Interviewer: The target is a winged helix DNA-binding protein from Actinomycetes: MAATLGELAGLLIGRASRLERAIGAALSGTPLGAPHWLVLTALHGRADGATMSDVAQLVSLPAATLTRSVDRLVDHALVHRTLDGADRRRVLVGLTDRGRTTYDEHRAAVETALAAELDALAGWEREALRGLLTRTP

The starting nanobody, numbered sequentially, is: QVQLVESGGGLVQSGDSLRLSCTASGRSIKDFWVGWYRQAPGKRRELVADIWSGGKIDYADSVKGRFTISRDNTKDTVYLQMNSLKPEDTAVYYCNADDAETDDRYWGKGTQVTVSS

Here is the predicted structure of the unmutated complex.
């Protein structure tokens, strides 16, 4: 029997909540939660930093949540804001050395926790799911 | 509600020591990230030292080896021991507590530290 759209939505929402809690648990003892981790992950891949617009495209968070997350990361000295050398009216966000170290120290624990949440899916099933989810722009 | 009260500031001479205290009321401080910040006149507030709920400690480069942060959960107090003080350490020192589970952040009113040469 095919699931209704309501049932599918409930499954996706429930699974997202479990993944968020898993990230939070893996970051126990830090001031970081899932939104902060997603921002650090996005910035870790960008040595030159990124505009807030760039980060927003990489991390699917509501705009207000993204802003609060970046502000908290700046307050914790994990992220900094600088002026773009090419356009001094643009503000870039990037990892500090402490931010990069924090990311590197916790990455394995977060990945392990996420893998445990998806343990019931075979590798090919995870890849199929990724493909299905990326078809929704 | 959590309230933070800093104490221990004052006027000292270069080379002296001071111990700042940040005492929390309303909730236990054991589950919080706690940071000491300072703001000198005309400058931005900067993180000086912090202690995470899991016990990780870090310091700004400018104070490493001279300042020590510690926490006493039974007294809900975080300390900043400041040794070998310099005129450049003159600032208002603020305590901040951050609860990652609730997204709540709390700031104290600050305590003045003045270091004369």
């Amino acid at each position: 029997m095919a699931a209704t759209l309501g049932e599918l939505a409930g499954l996706l929402i429930g699974r997202a909540s479990r993944l968020e809690r898993a990230i939070g648990a893996a970051l126990s003892g830090t001031p970081l939660g899932a939104p902060h981790w997603l921002v650090l992950t996005a910035l870790h891949g960008r040595a030159d930093g990124a505009t807030m617009s760039d980060v927003a495209q990489l991390v699917s968070l509501p705009a207000a949540t993204l802003t609060r997350s970046v502000d908290r990361l700046v307050d914790h000295a994990l992220v900094h804001r600088t002026l773009d050398g090419a356009d001094r009216r643009r503000v870039l966000v990037g990892l500090t050395d402490r931010g990069r170290t924090t990311y590197d120290e916790h990455r394995a624990a977060v990945e392990t926790a996420l893998a445990a949440e998806l343990d019931a899916l075979a590798g090919w099933e995870r890849e199929a799911l990724r493909g299905l989810l990326t078809r929704t722009p | 509600q959590v309230q933070l009260v800093e104490s221990g500031g004052g006027l000292v001479q270069s080379g002296d020591s001071l111990r700042l205290s940040c005492t929390a009321s309303g909730r236990s401080i054991k589950d919080f990230w706690v940071g000491w910040y300072r703001q000198a006149p005309g400058k931005r507030r900067e993180l000086v030292a912090d202690i995470w709920s899991g016990g990780k400690i870090d310091y700004a480069d400018s104070v490493k080896g001279r300042f020590t942060i510690s926490r006493d959960n039974t007294k809900d107090t975080v300390y900043l021991q400041m040794n070998s003080l310099k005129p450049e350490d003159t600032a208002v020192y603020y305590c901040n507590a951050d609860d990652a589970e609730t997204d709540d952040r709390y700031w104290g009113k600050g305590t003045q530290v003045t270091v004369s040469s």

Designer: All structures and binding effects here are computed predictions, not measurements.

Interviewer: The first variant combines D31N and W33L in the binder's CDR1 with A100L and R105E in CDR3. Asp31 has no steady contact; Trp33 touches target Pro31 and His76, Ala100 target Pro31, and Arg105 target Arg72 and Asp75. Is binding predicted to strengthen or weaken?

Designer: To weaken, with no reliable pose. Reversing the charge facing target Asp75 may hurt, but no mutation is isolated. The starting design remains the template.

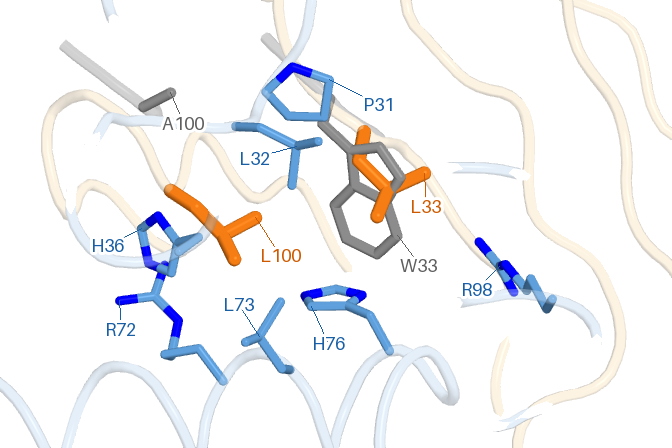
A100L and W33L near target Pro31 and His76, with old side chains gray, new ones orange and target residues blue. The close-ups each come from a single predicted structure, whose polar contacts are dashed; the discussion ignores those that don't recur across predictions.

Interviewer: Your verdict on A100I alone, replacing the alanine against target Pro31?

Designer: A predicted hindrance, leaving the binding mode uncertain. Isoleucine branches near the backbone and may fit poorly.

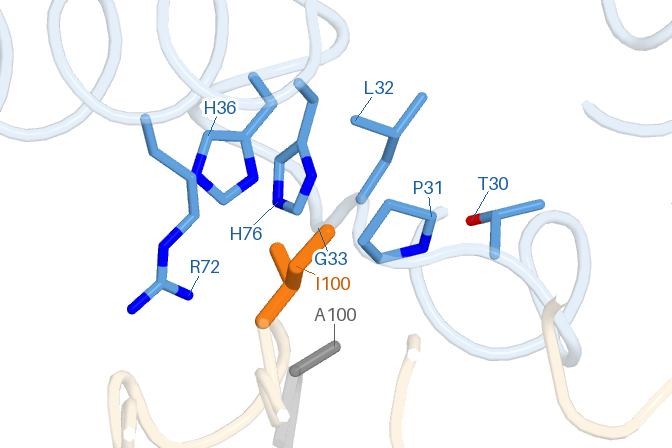
A100I overlaid on the template's pose, near target Pro31 and Leu32.

Interviewer: In CDR2, Asp58 forms a salt bridge with target Arg98. Is D58N likely to harm binding?

Designer: No, it is predicted to help, and becomes the template. Asn58 rests against that arginine, as binder Trp52 now does. Binder Asp50 already pairs with its charge, so a second acid may be unnecessary.

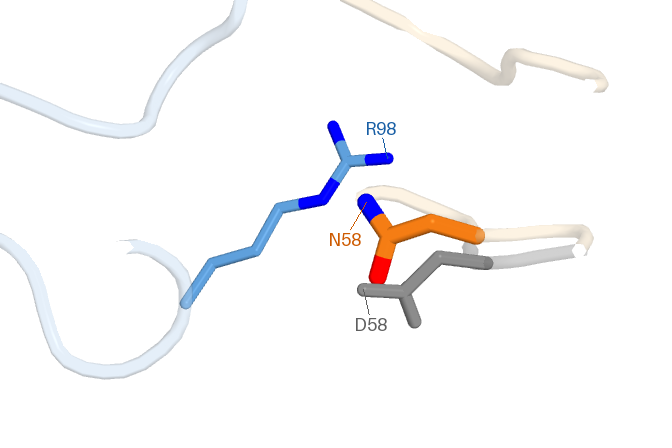
D58N beside target Arg98.

Interviewer: Next come D50Y, D98G, A100V and R105F. The old residues meet target Arg98, Arg72 and His76, Pro31 and Leu32, and Asp75, respectively. Stronger or weaker?

Designer: Predicted binding is much weaker, and no dependable pose emerges. Removing three salt bridges together is a plausible cause.

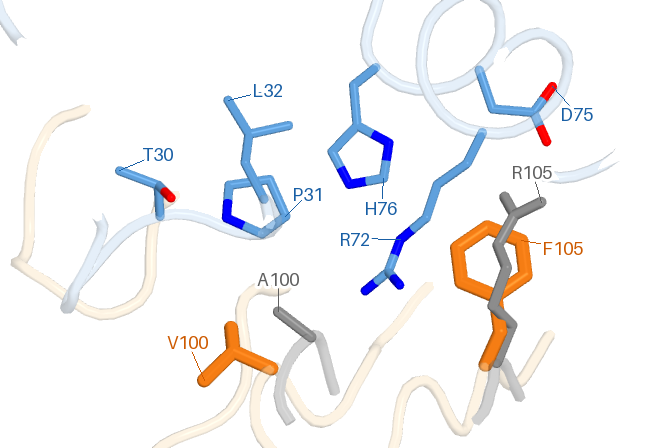
R105F and A100V overlaid on the template's pose, near target Pro31, Arg72 and Asp75.

Interviewer: Does W33N help or hinder, given that Trp33 lies against target Pro31 and His76?

Designer: It helps greatly in the prediction, and is carried forward. Asn33 touches target Thr30 and Pro31 and hydrogen-bonds to the Thr30 backbone. A smaller residue probably lets this target loop sit more comfortably.

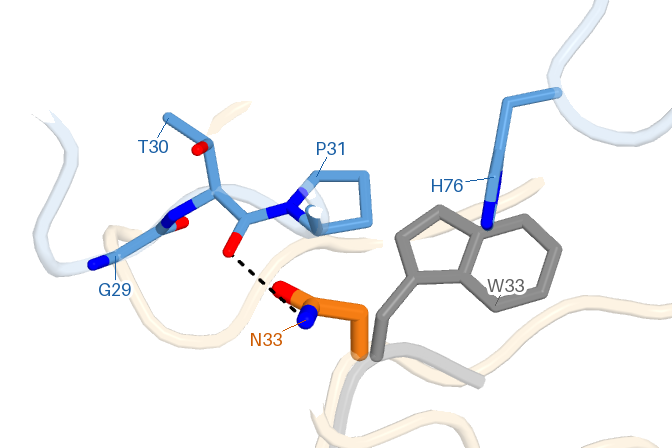
W33N near target Thr30, Pro31 and His76.

Interviewer: Is D50A, which removes the CDR2 salt bridge to target Arg98, likely to be harmful?

Designer: Yes, likely very harmful. Ala50 makes no lasting contact and the pose shifts. Binder Leu47 loses target His76 and binder Trp52 loses target Arg98, suggesting the bridge positions its neighbours.

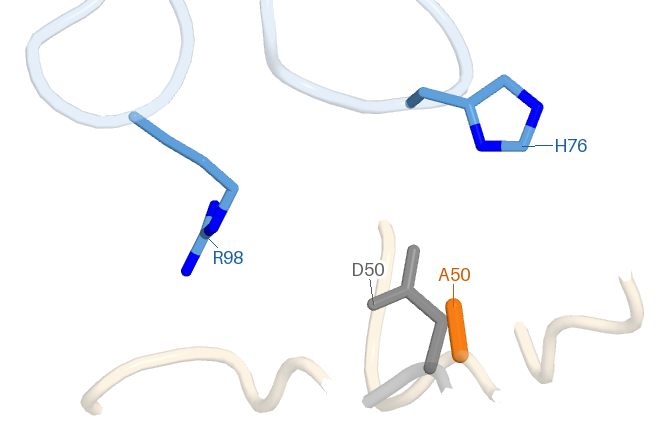
D50A near target His76 and Arg98.

Interviewer: Glu101 in CDR3 has no steady target contact. Does E101Q strengthen or weaken binding?

Designer: Neither; predicted binding stays about the same, so the template stands. Gln101 also stays clear of the target, presumably making the charge unimportant here.

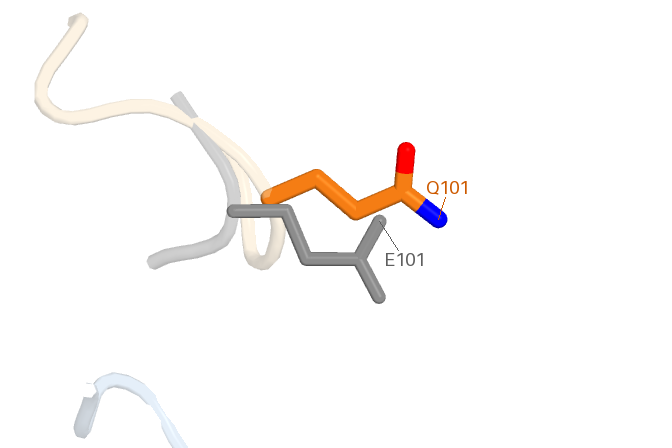
E101Q, with no target residue close enough to draw.

Interviewer: Your verdict on G54N? This CDR2 glycine hydrogen-bonds to target Gly29, backbone to backbone.

Designer: No real predicted change, and it is not kept. Asn54 preserves that bond and adds another, plus packing, with the same glycine. Extra contacts need not bring a gain.

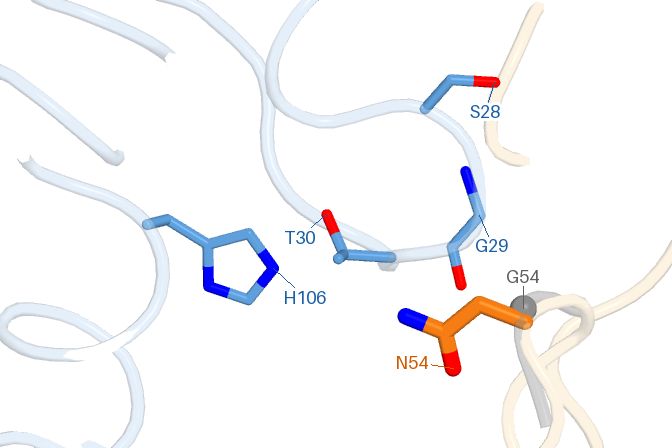
G54N beside target Gly29.

Interviewer: Would D50K be harmful, replacing the acid paired with target Arg98?

Designer: Yes, severely so in the prediction, with no convincing pose. Lysine removes the bridge and probably repels the arginine.

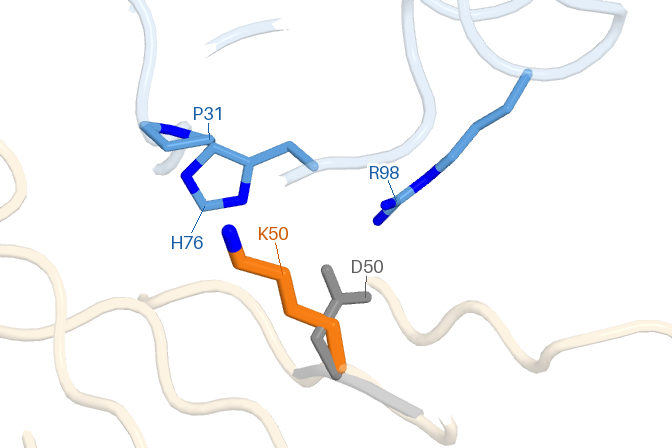
D50K overlaid on the template's pose, near target Arg98.

Interviewer: Consider N33R, S53G, A100N and R105Y. Asn33 touches target Thr30 and Pro31, Ser53 and Ala100 graze that loop, and Arg105 bridges to target Asp75. Stronger or weaker?

Designer: Much weaker, by prediction, and the placement is unreliable. Renewed bulk at binder position 33 or the lost bridge could contribute, but I cannot separate them.

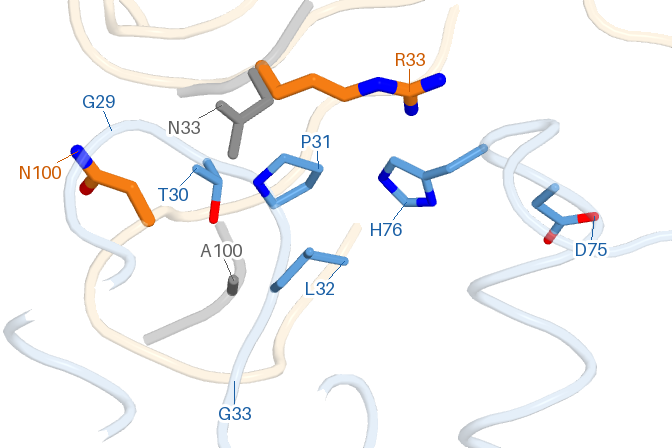
N33R and A100N near target Thr30 and Pro31.

Interviewer: Asn58 leans on target Arg98. Is N58K a help or a hindrance?

Designer: A large predicted hindrance. Lys58 still touches the arginine, so adjacent positive charges are the likely problem.

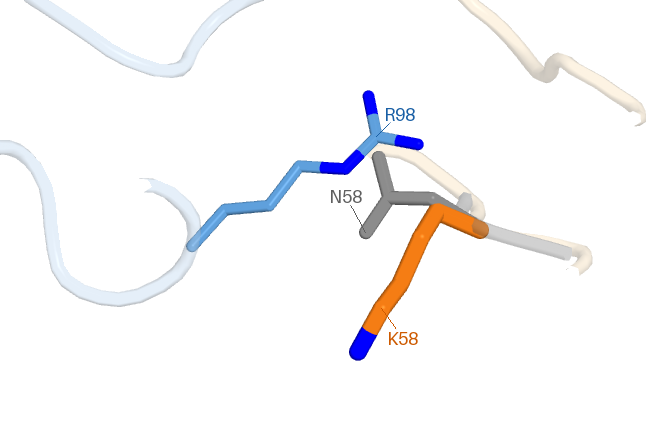
N58K beside target Arg98.

Interviewer: Now N33A, D99N, A100L and E101Q. Asn33 bonds to target Thr30, which Ala100 only brushes; Asp99 and Glu101 lack steady contacts. Are these likely to be harmful?

Designer: No, likely beneficial, and all four enter the template. Ala33 keeps target Pro31 but loses the hydrogen bond, while Asn99 grazes that proline. Leu100 nestles among target Pro31, Leu32, His36, Arg72 and His76. Gln101 hydrogen-bonds to the target backbone at Gly24 and Leu32, and both Leu100 and Gln101 make backbone bonds with target Pro31. This broader CDR3 grip may explain the gain, but credit belongs to the set: E101Q alone was neutral, and A100L appeared in a weaker combination.

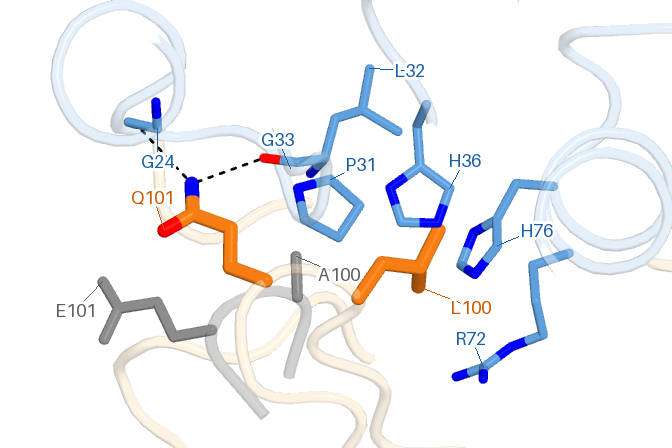
A100L and E101Q near target Gly24, Pro31, Leu32 and His36.

Interviewer: Does N58G strengthen or weaken binding, given Asn58's contact with target Arg98?

Designer: Neither, in the prediction, so Asn58 stays. Glycine hardly reaches the arginine, suggesting that being uncharged matters more here than packing.

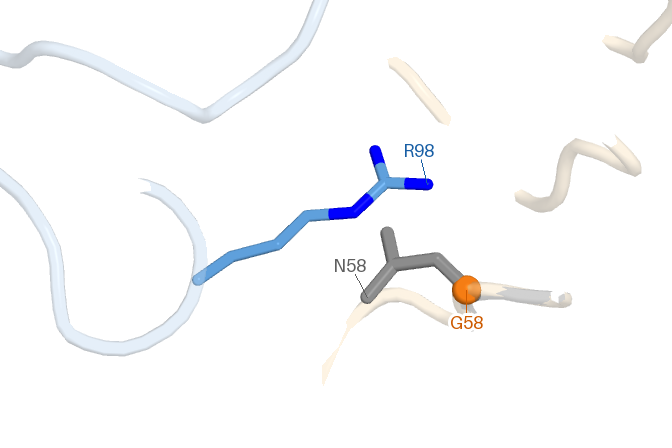
N58G beside target Arg98.

Interviewer: Your verdict on D50L, putting a hydrophobe in place of target Arg98's salt-bridge partner?

Designer: A major predicted hindrance. Leu50 touches target His76, but binder Leu47 and Trp52 lose the same contacts as with alanine. Hydrophobic bulk apparently cannot replace the charge.

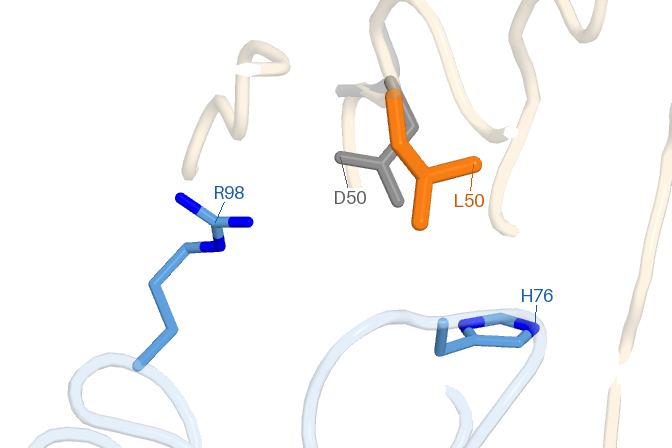
D50L near target His76 and Arg98.

Interviewer: Asp103 in CDR3 forms a salt bridge with target Arg72. Is D103T likely to be harmful?

Designer: No, likely neutral, and the template is unchanged. Thr103 only skims the arginine. Binder Asp98 also pairs with it, perhaps making this bridge dispensable.

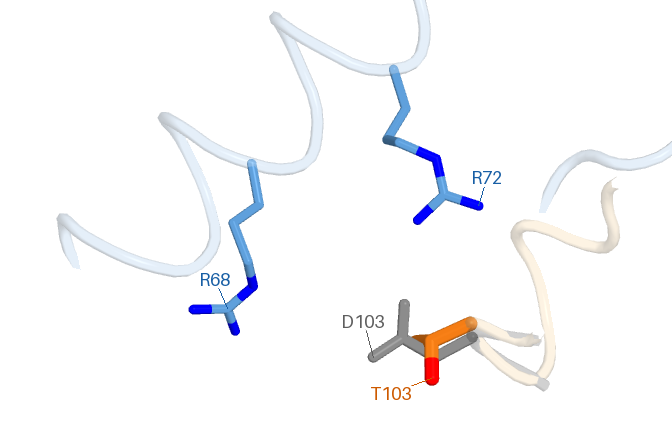
D103T near target Arg68 and Arg72.

Interviewer: Take D50S, N99F, L100F and R105H. Asp50 and Arg105 bridge to target Arg98 and Asp75, Asn99 grazes target Pro31, and Leu100 sits between target Pro31 and Arg72. Stronger or weaker?

Designer: Predicted to be far weaker. Phe99 touches target Pro31, Phe100 keeps leucine's contacts, and His105 hydrogen-bonds to target Arg72, but both bridges vanish. Ser50, without a steady contact, is a suspect given the other substitutions there.

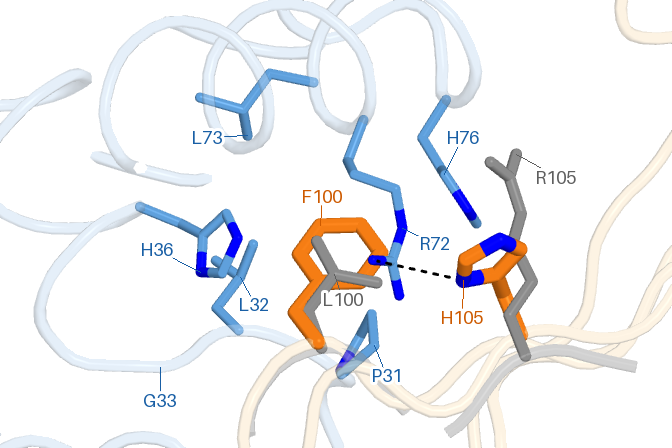
L100F and R105H near target Pro31, His36 and Arg72.

Interviewer: Trp52 in CDR2 spans target Thr30, Pro31, Leu78, Arg98 and Thr102. Does W52G help or hinder?

Designer: It is predicted to hinder badly, leaving no trustworthy pose. Glycine cannot fill the space the broad ring occupies, probably removing a central support.

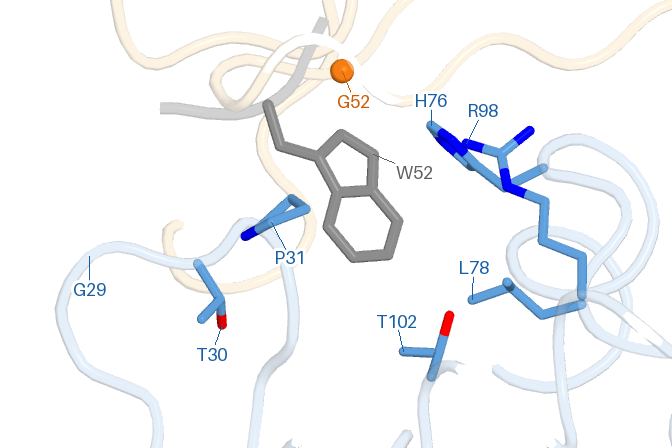
W52G near target Pro31, Leu78, Arg98 and Thr102.

Interviewer: Gln101 hydrogen-bonds to the target backbone at Gly24, Pro31 and Leu32. Is Q101Y likely to be harmful?

Designer: No, likely neutral, so glutamine stays. Tyr101 loses two of those bonds but retains the one to target Pro31 and packs against target Gly24 and Gly33, which may suffice.

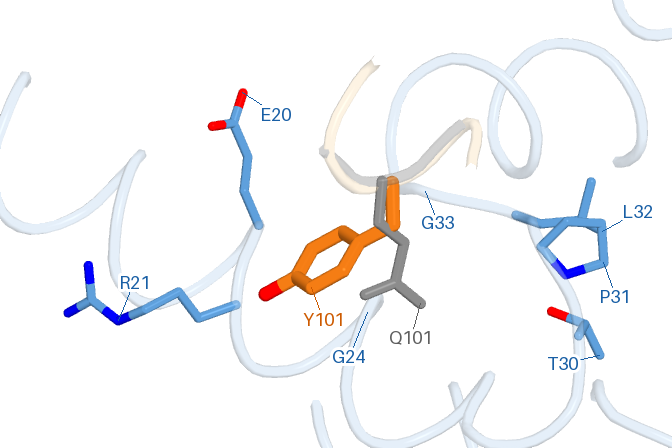
Q101Y near target Gly24, Pro31 and Gly33.

Interviewer: Which design comes out best?

Designer: The template carrying W33A, D58N, D99N, A100L and E101Q, confidently modelled and predicted to bind far better than the start: QVQLVESGGGLVQSGDSLRLSCTASGRSIKDFAVGWYRQAPGKRRELVADIWSGGKINYADSVKGRFTISRDNTKDTVYLQMNSLKPEDTAVYYCNADNLQTDDRYWGKGTQVTVSS

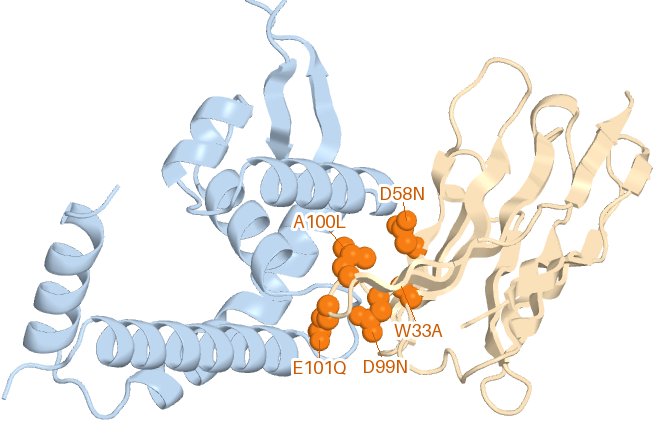
The final complex, with the target pale blue, the binder pale orange and changed side chains as orange spheres.

Interviewer: What does this target want from a binder?

Designer: Around target Arg98, the predictions favor an acid at binder position 50, a broad aromatic at 52 and an uncharged residue at 58. Along the target loop from Gly29 to Gly33, they favor a small side chain at binder position 33 and backbone hydrogen bonds from CDR2 and CDR3, with Leu100 reaching toward target His36. Binder Asp98 and Arg105 pair with target Arg72 and Asp75; both look worth keeping, though neither is changed alone. Binder positions 54, 101 and 103 tolerate the substitutions tried. Avoid losing binder Asp50 or Trp52, placing lysine beside target Arg98, and probably bulk at binder position 33 or isoleucine at 100.